An asparagine in a loop just past the end of a helix marked this site on an OmpA-OmpF porin of the OOP family from Marinagarivorans. In the starting model, all three heavy-chain CDRs of an antibody Fv gathered around that loop and helix, while the light chain reached toward a neighbouring helix. Structures and outcomes alike were computed, with each change in binding judged by how a structure predictor scored the interface.

The target sequence, possibly a single domain of the protein, was: MNYVSINGERYEKRLLDLATTYTTGRGEGELSKKEVLSLITCAKDGMSVTEPELKTLYFIRQNFNFSRAAIELFDAQMLTL

The starting Fv was: VH: QVQLKQSDAELVKPGASVKISCKASGYTLIGVFMHWVKQKPEQGLDWIGYINPNNGYTKYNEKFKDKVTLTADKSSSTASMHLNSLTSEDSAVYFCKRILGDADYWGQGTTLTVSS VL: DILMTQSHKFMSTSVGDRVSITCKASQDVRYYLAWYQQKPGRSPKVLIYSATKRHTGVPDRFTGSGSGTDFTLTISNVQSEDLTDYFCQQDLNQLDTFGVGTKLELK

Backbone model:
């Protein structure tokens, strides 16, 4: 399925899976600038960013680790969506 | 459906240590932070820190970093907060909380009373 | 640390009135600010996130405004159930801090 249901709301599974992959395993467990760009590019995949994609990006902002440079980039990108 | 169940109230003596637990149920999420918040009677909320249960990464409010240790056990969906070297200033209600999208979930609170 | 200041610990109002609760951040937090309501004996509940966005199910009499360092929660047409505690909270760089709270009381 393309979505995960959380508390009755639908979230983009592919974005959650990417963020999870990027923050688990070896290393610091933080999203890097490259990984943020990858997430944003995935959300934009040839179309306008949808409401489920925006909700999912907000969820990631609140619940995943970011390097300082990465969260600044993420927030700047969110303003353009 | 999503619930955070905290351990029971504690009455402890100064100098002791205590562990407060928070068990998540109703949904298993990867990457979801568990936050902890302190509230003294008739006072505001003090954010303590969070733990990412997937990778063990923690962040602490500087005020609490020498007082508090956060841990998580992903297999039991339980996060724990250890407080050391207790004094009367640690008497408070302690909450765990999670943010799931635009929804905000809080445990019921655990009252800690430090009494000589 | 970013200090969040709510200059009024107590505010008096009447049912039907309009009241504004203020919050000042010690440095620019852009729009990363939330407002919480807490009733006695209960856990806090988010009302506003991203400075201005109402959480699902929050009545439209609750309005958040401001950005940067100066933020306001406005309650129009105050109801008796609104006479409780309100906290602001910032989450810039995922290092949160709360204001000390404002208690809204019946005049």
């Amino acid at each position: 399925m393309n979505y995960v249901s959380i508390n009755g709301e639908r979230y983009e599974k592919r974005l959650l899976d990417l963020a999870t992959t990027y923050t688990t395993g070896r290393g610091e467990g933080e999203l890097s600038k490259k990984e943020v760009l990858s997430l944003i590019t995935c959300a934009k995949d040839g179309m306008s960013v949808t409401e489920p994609e925006l909700k999912t990006l907000y969820f990631i902002r609140q619940n995943f680790n970011f390097s300082r440079a990465a969260i600044e980039l993420f927030d700047a990108q969110m303003l353009t969506l | 459906q999503v619930q955070l169940k905290q351990s029971d109230a504690e009455l402890v003596k100064p100098g002791a240590s205590v562990k407060i637990s928070c068990k998540a149920s109703g949904y298993t999420l990867i990457g979801v932070f568990m936050h902890w918040v302190k509230q003294k009677p008739e006072q505001g909320l003090d954010w303590i820190g969070y733990i990412n249960p997937n990778n063990g990464y923690t962040k602490y409010n500087e005020k609490f970093k020498d007082k508090v240790t956060l841990t998580a056990d992903k297999s039991s969906s339980t996060a724990s907060m250890h407080l050391n070297s207790l004094t009367s200033e640690d008497s408070a209600v302690y909450f765990c909380k999670r943010i799931l999208g635009d929804a905000d979930y809080w445990g019921q609170g655990t009252t800690l009373t430090v009494s000589s | 640390d970013i200090l969040m200041t709510q200059s009024h610990k107590f505010m008096s109002t009447s049912v039907g009135d309009r009241v504004s609760i203020t919050c000042k951040a010690s440095q620019d937090v852009r729009y990363y600010l939330a407002w919480y309501q807490q009733k006695p004996g209960r856990s806090p509940k988010v009302l506003i996130y991203s400075a201005t966005k109402r959480h699902t199910g929050v009545p439209d009499r609750f309005t958040g405004s401001g950005s940067g360092t100066d933020f306001t929660l406005t309650i129009s047409n105050v109801q008796s159930e609104d006479l409780t505690d309100y906290f602001c909270q910032q989450d810039l760089n995922q290092l949160d801090t709360f204001g000390v709270g404002t208690k809204l009381e019946l005049k």

Numbering runs sequentially along each chain and follows no antibody scheme. Each mutant was built from, and compared with, the best design so far, called the parent.

The first mutant carried heavy F33P. This CDR-H1 phenylalanine lay against target Q62, N63, F64 and N65, where the helix turns into the loop, and made a backbone hydrogen bond to N63. The swap was predicted to be very harmful, and no reliable pose emerged. Proline lacks both the broad ring and the backbone NH, so it may have disturbed packing and hydrogen bonding together.

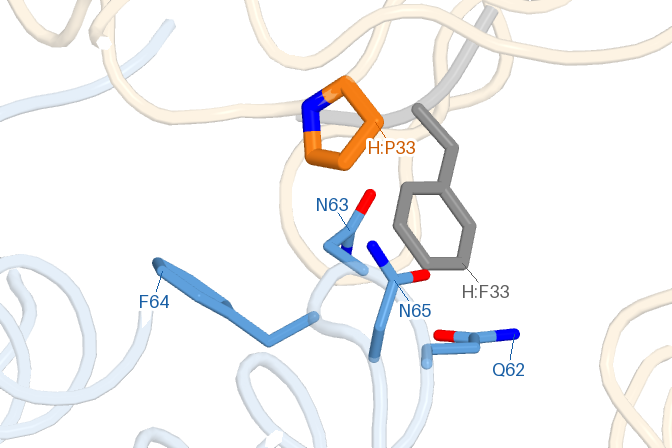
Heavy F33P beside target Q62 to N65, with the old side chain gray, the new one orange and target residues blue. In every panel, a dashed line is a polar contact in that particular model; only those that persist from model to model count as bonds in the text.

Heavy F33K/Y50R/Y57K replaced the same phenylalanine and two CDR-H2 tyrosines. Both tyrosines contacted target N65, and heavy Y57 also hydrogen-bonded to target E30. The mutant was inferior by the score and could not be placed with confidence. Three flexible cations probably made a poor substitute for three rings around a mostly uncharged loop, though their effects could not be separated.

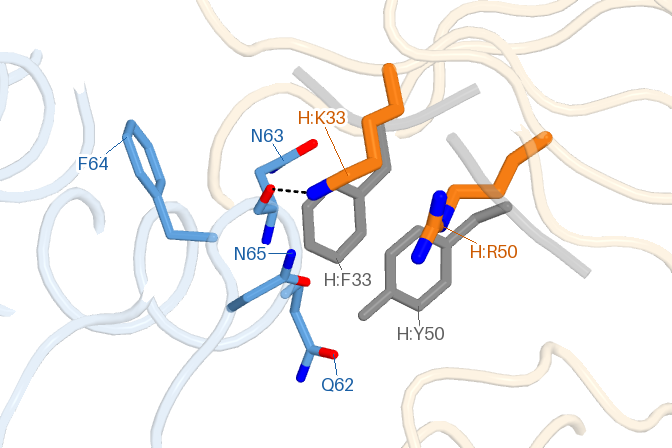
Heavy F33K and Y50R with target Q62 to N65.

Heavy F33L exchanged the ring covering target Q62 to N65 for a branched aliphatic group. It was predicted to be harmless, with no real gain, and the parent stayed. Leucine still packed on target N63, F64 and N65. Two backbone hydrogen bonds to N63 disappeared, but light D91 bonded to target Q62 and light Y49 met target Y58. Hydrophobic bulk apparently could stand in for aromaticity.

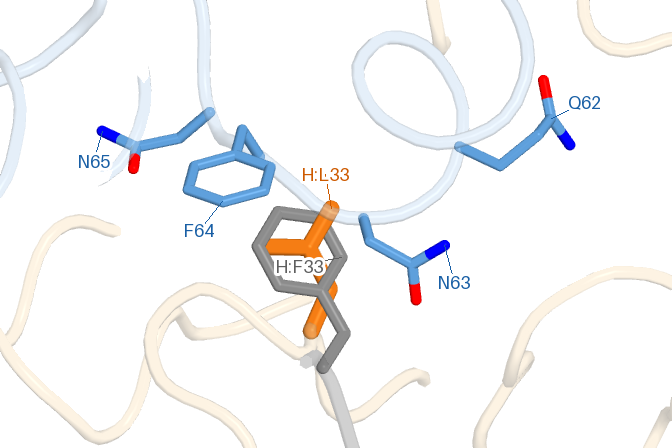
Heavy F33L with target Q62 to N65.

Heavy F33L/Y50N/G101K combined that leucine with changes to the tyrosine bonded to target N65 and a CDR-H3 glycine that grazed target Y11, F59 and Q62. By the score this mutant was inferior, and its pose was uncertain. Since leucine alone had been tolerated, suspicion fell on the shortened CDR-H2 residue, on a lysine crowding the glycine's space, or on the combination.

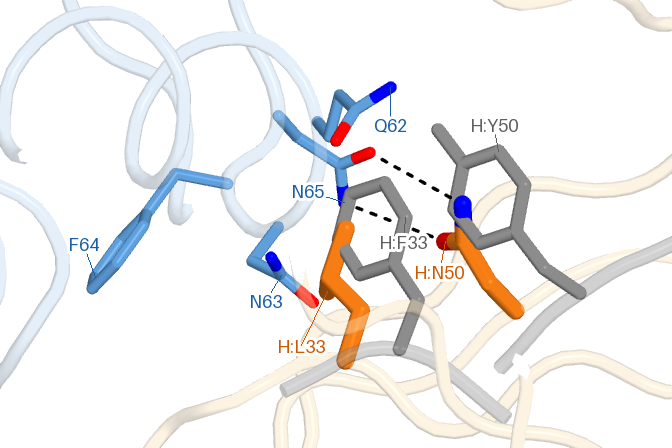
Heavy F33L and Y50N with target Q62 to N65.

Heavy F33W put a larger ring system against target Q62 to N65. The result was far inferior by the score, with no dependable binding mode. The space that accepted phenylalanine or leucine was probably too tight for an indole.

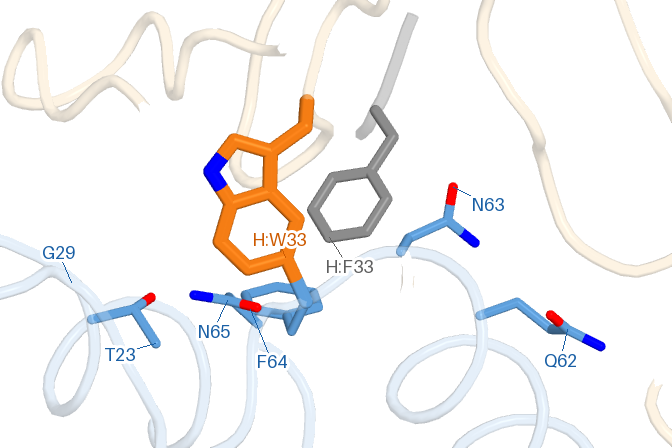
Heavy F33W with target T23, G29 and Q62 to N65.

Heavy G31A added a methyl group to a CDR-H1 glycine that only brushed target N63. The swap was predicted to be helpful, and this mutant became the parent. Alanine made no lasting target contact, and heavy Y27 no longer packed on target I6, so the contacts did not explain the gain. Alanine may have steadied the loop by restricting its backbone.

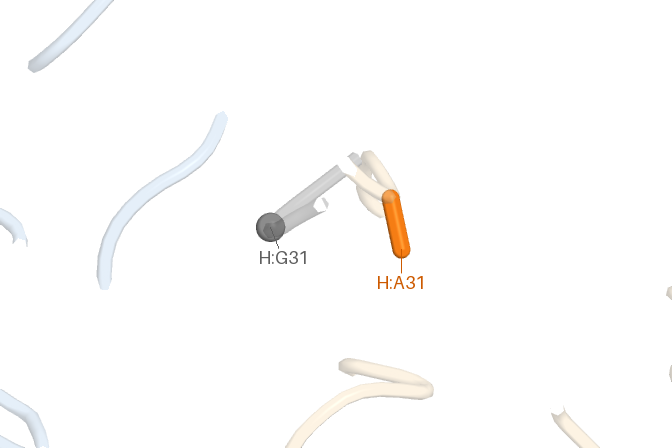
Heavy G31A, with the old binder laid onto the new pose and no target residue near enough to draw.

In the new parent, heavy N55 of CDR-H2 hydrogen-bonded to target N65. Heavy N55M replaced its amide with a longer, nonpolar side chain. The prediction was that this would be very harmful, and the model found no convincing pose. Methionine may have fitted poorly among the polar loop residues, or changed the CDR-H2 turn.

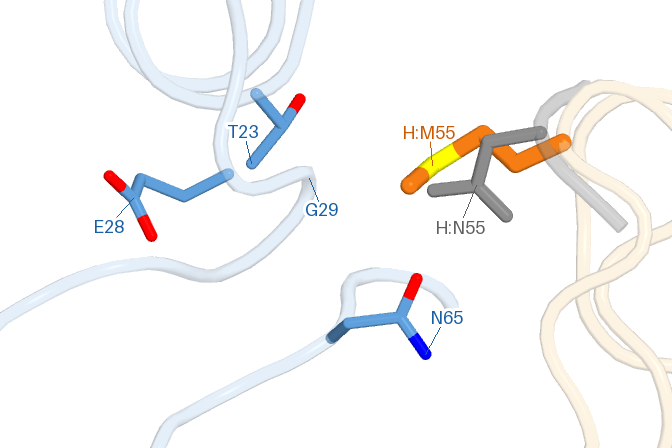
Heavy N55M, laid onto the earlier design's pose, with target T23, E28, G29 and N65.

Heavy I30L/F33N with light N93Q altered an isoleucine resting on target F59 and F64, the ring over target Q62 to N65, and a CDR-L3 asparagine against target I71. This mutant was far inferior by the score. The glutamine kept the I71 contact, but the leucine only grazed target T20. Heavy N33 bonded to target N65 while heavy N52 and N55 let go of it. Lost hydrophobic packing in CDR-H1 was a plausible cause, although no swap was isolated.

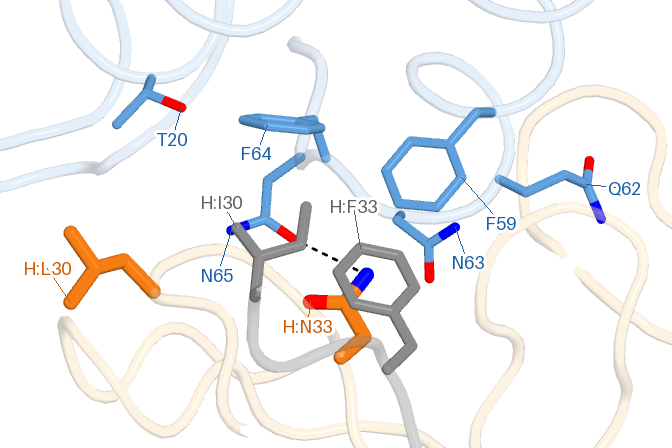
Heavy F33N and I30L with target T20, F59 and Q62 to N65.

Heavy L29I moved the branch point of a CDR-H1 side chain that packed on V4, in a target strand. The swap was predicted to be harmless but brought no advantage, so it was not kept. Isoleucine merely skimmed target V4 and S5, and heavy I30 lost its packing on target F59. This edge of the interface seemed to tolerate a looser fit.

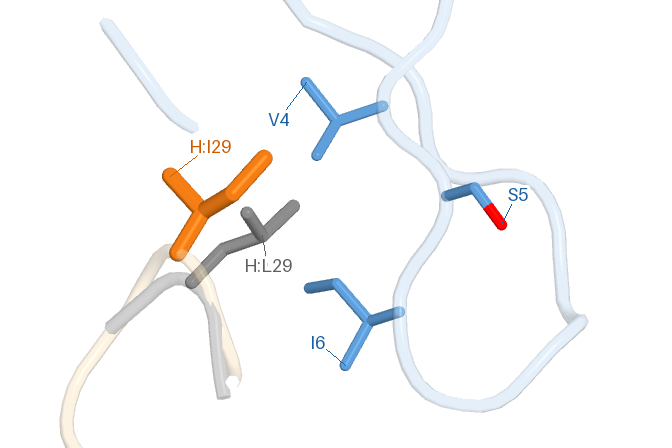
Heavy L29I with target V4, S5 and I6.

Heavy F33S left a small hydroxyl side chain where the ring had covered target Q62 to N65. By the score it was far inferior, and no trustworthy pose remained. Serine presumably offered too little nonpolar surface and placed a polar group where it was costly to bury.

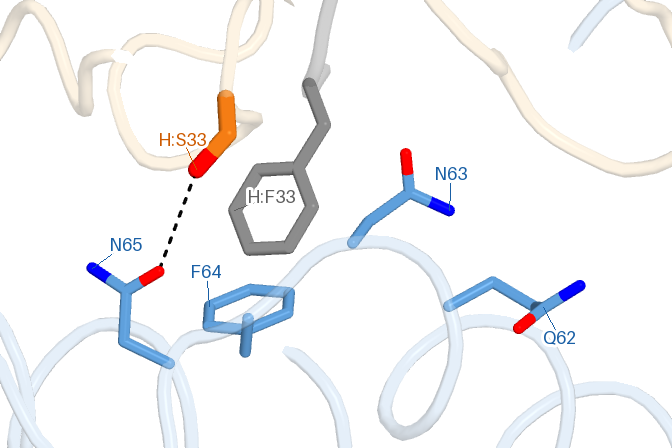
Heavy F33S with target Q62 to N65.

Heavy F33A trimmed the same ring to a methyl group. This swap was predicted to be harmful. Alanine kept the backbone hydrogen bond and packing with target N63 but no longer packed on Q62, F64 or N65. Heavy H35 and Y50 formed new hydrogen bonds as heavy N52 and N55 lost theirs to N65. The backbone bond apparently could not make up for the missing bulk.

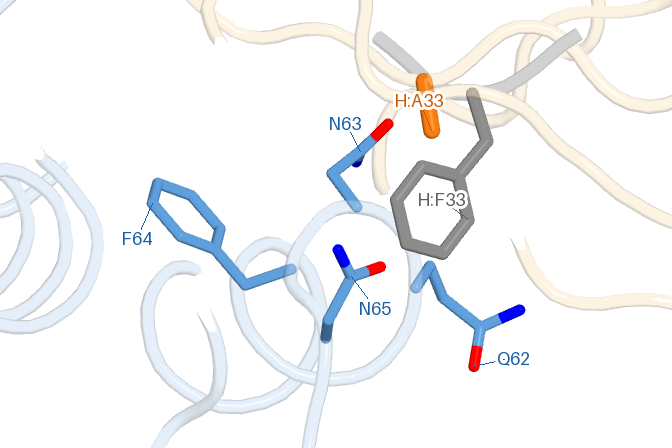
Heavy F33A with target Q62 to N65.

Light Y32A removed a CDR-L1 tyrosine that packed on target R61 and D75 and hydrogen-bonded to D75. The mutant was superior by the score and took over as parent. Alanine scarcely reached R61. Heavy Y50 gained a hydrogen bond to target N65 and the heavy L100 backbone gained one to target Y11, while heavy N55 lost its bond to N65, heavy Y57 its bond to target E30, and light N93 its packing on target I71. Removing the ring may have let the whole Fv settle differently, despite the contacts given up.

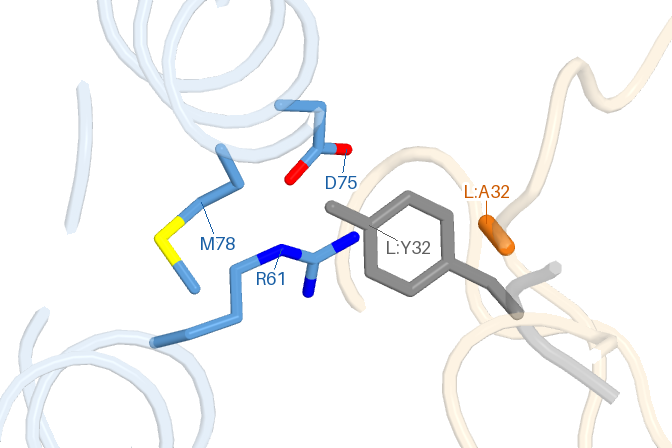
Light Y32A with target R61, D75 and M78.

Heavy I99P changed a CDR-H3 residue that packed on target Q62 and made a backbone hydrogen bond to target N63. It was predicted to be harmful. Both interactions survived, and only the distant packing of heavy L29 on target V4 was lost. The local contacts gave no explanation, though proline might have strained the loop.

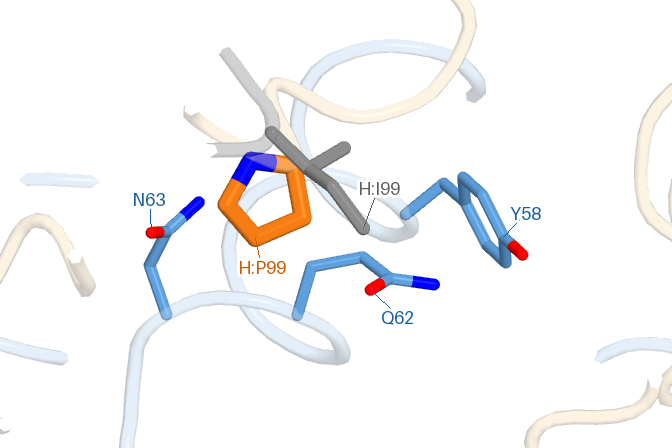
Heavy I99P with target Y58, Q62 and N63.

Light Q94K replaced a CDR-L3 glutamine that hydrogen-bonded to the backbone of target R61 and F64 and leaned on target I71. The mutant proved far inferior by the score and had no well-defined pose. An amide can both donate and accept hydrogen bonds, whereas lysine only donates, and its charge was probably unwelcome near target R61 and R68.

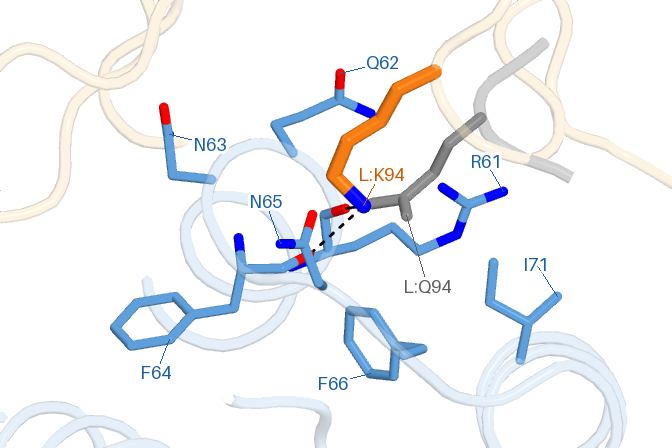
Light Q94K with target R61 to F66 and I71.

Heavy F33Y with light D91V/L92R added a hydroxyl to the ring over target Q62 to N65 and changed two CDR-L3 residues whose backbones bonded to target R61. Light D91 also formed a salt bridge with that arginine. Together the swaps were predicted to be very harmful, leaving the pose unresolved. Valine could not keep the salt bridge, but crowding by the hydroxyl or the new arginine might also have contributed.

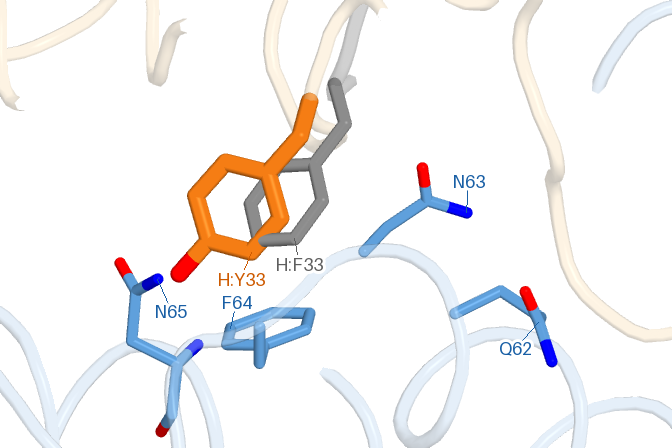
Heavy F33Y, laid onto the earlier design's pose, with target Q62 to N65.

Heavy F33L/G101D with light Y31N changed the same ring, the glycine lying close to target Y11, K55, Y58 and F59, and a CDR-L1 tyrosine packed on target L79. This mutant was far inferior by the score and yielded no credible pose. Leucine had been tolerated in an earlier parent, so likelier causes were a carboxylate pressed among aromatic residues or the loss of the tyrosine's packing.

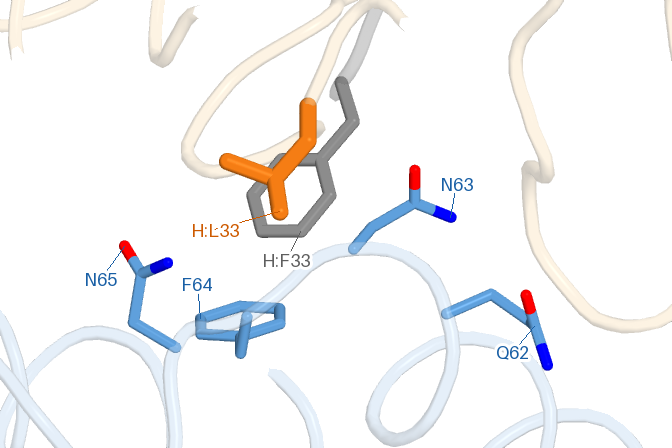
Heavy F33L, laid onto the earlier design's pose, with target Q62 to N65.

Heavy Y50H with light R30S/L92K altered the tyrosine bonded to target N65, a CDR-L1 arginine that brushed target E72 and D75, and the leucine whose backbone bonded to target R61. The combination was predicted to be helpful and became the parent. Histidine only grazed N65, serine only grazed target L79, and lysine preserved the backbone bond. Light Y31 now packed on and hydrogen-bonded to D75, and heavy Y57 packed on target E30. Better seating of these two tyrosines may have mattered, but no single swap could be credited.

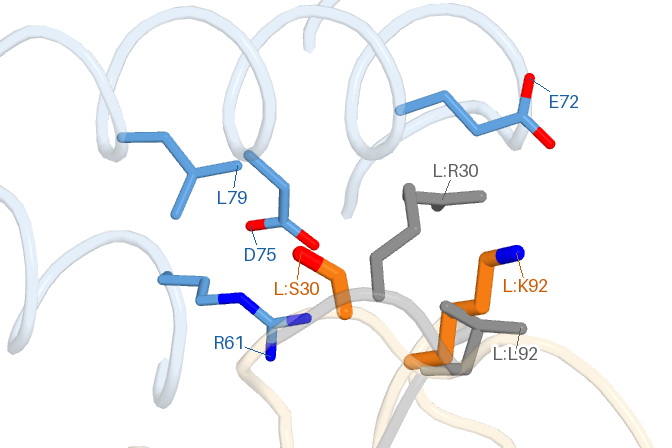
Light L92K and R30S with target R61, E72, D75 and L79.

Heavy F33P with light Y49Q/K92D changed the ring over target Q62 to N65, a framework tyrosine packed on target Y58, and the lysine bonded through its backbone to target R61. By the score the mutant was far inferior, and its placement was unreliable. Proline alone had been very harmful in the starting design and could have accounted for this, leaving the light-chain swaps hard to judge.

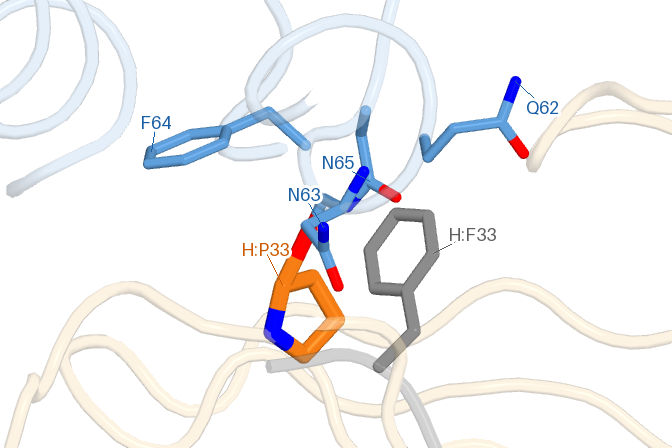
Heavy F33P with target Q62 to N65.

The best design therefore carried heavy G31A/Y50H and light R30S/Y32A/L92K. It was far superior to the start by the score, and its interface was predicted with confidence.

Its sequence was: VH: QVQLKQSDAELVKPGASVKISCKASGYTLIAVFMHWVKQKPEQGLDWIGHINPNNGYTKYNEKFKDKVTLTADKSSSTASMHLNSLTSEDSAVYFCKRILGDADYWGQGTTLTVSS VL: DILMTQSHKFMSTSVGDRVSITCKASQDVSYALAWYQQKPGRSPKVLIYSATKRHTGVPDRFTGSGSGTDFTLTISNVQSEDLTDYFCQQDKNQLDTFGVGTKLELK

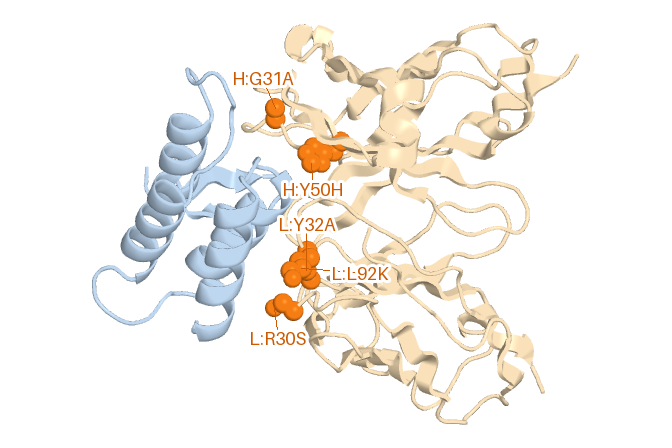
The final complex, with the target pale blue, the binder pale orange and the side chains that differ from the start as orange spheres.

The predictions favored a binder that gripped target R61 to N65 with both chains. Heavy position 33 needed a fairly large hydrophobic side chain, phenylalanine or leucine, while proline, tryptophan, serine and alanine each fared poorly. Asparagine was preferred to methionine at heavy 55, isoleucine to proline at heavy 99, and glutamine to lysine at light 94. In the best model, light D91 paired with target R61, heavy N52 bonded to target N65, heavy I30, V32 and L100 covered target F59, and light Y31 lay on the helix bearing target D75 and L79, although none of these binder positions was tested alone.

Around that core, the predictions favored alanine at heavy 31 and light 32, and heavy H50 with light S30 and K92 as a set. They argued against extra bulk or polarity at heavy 33 and against a positive charge at light 94. More tentatively, they also discouraged replacing the heavy 101 glycine with a charged residue or removing the acid that faced target R61.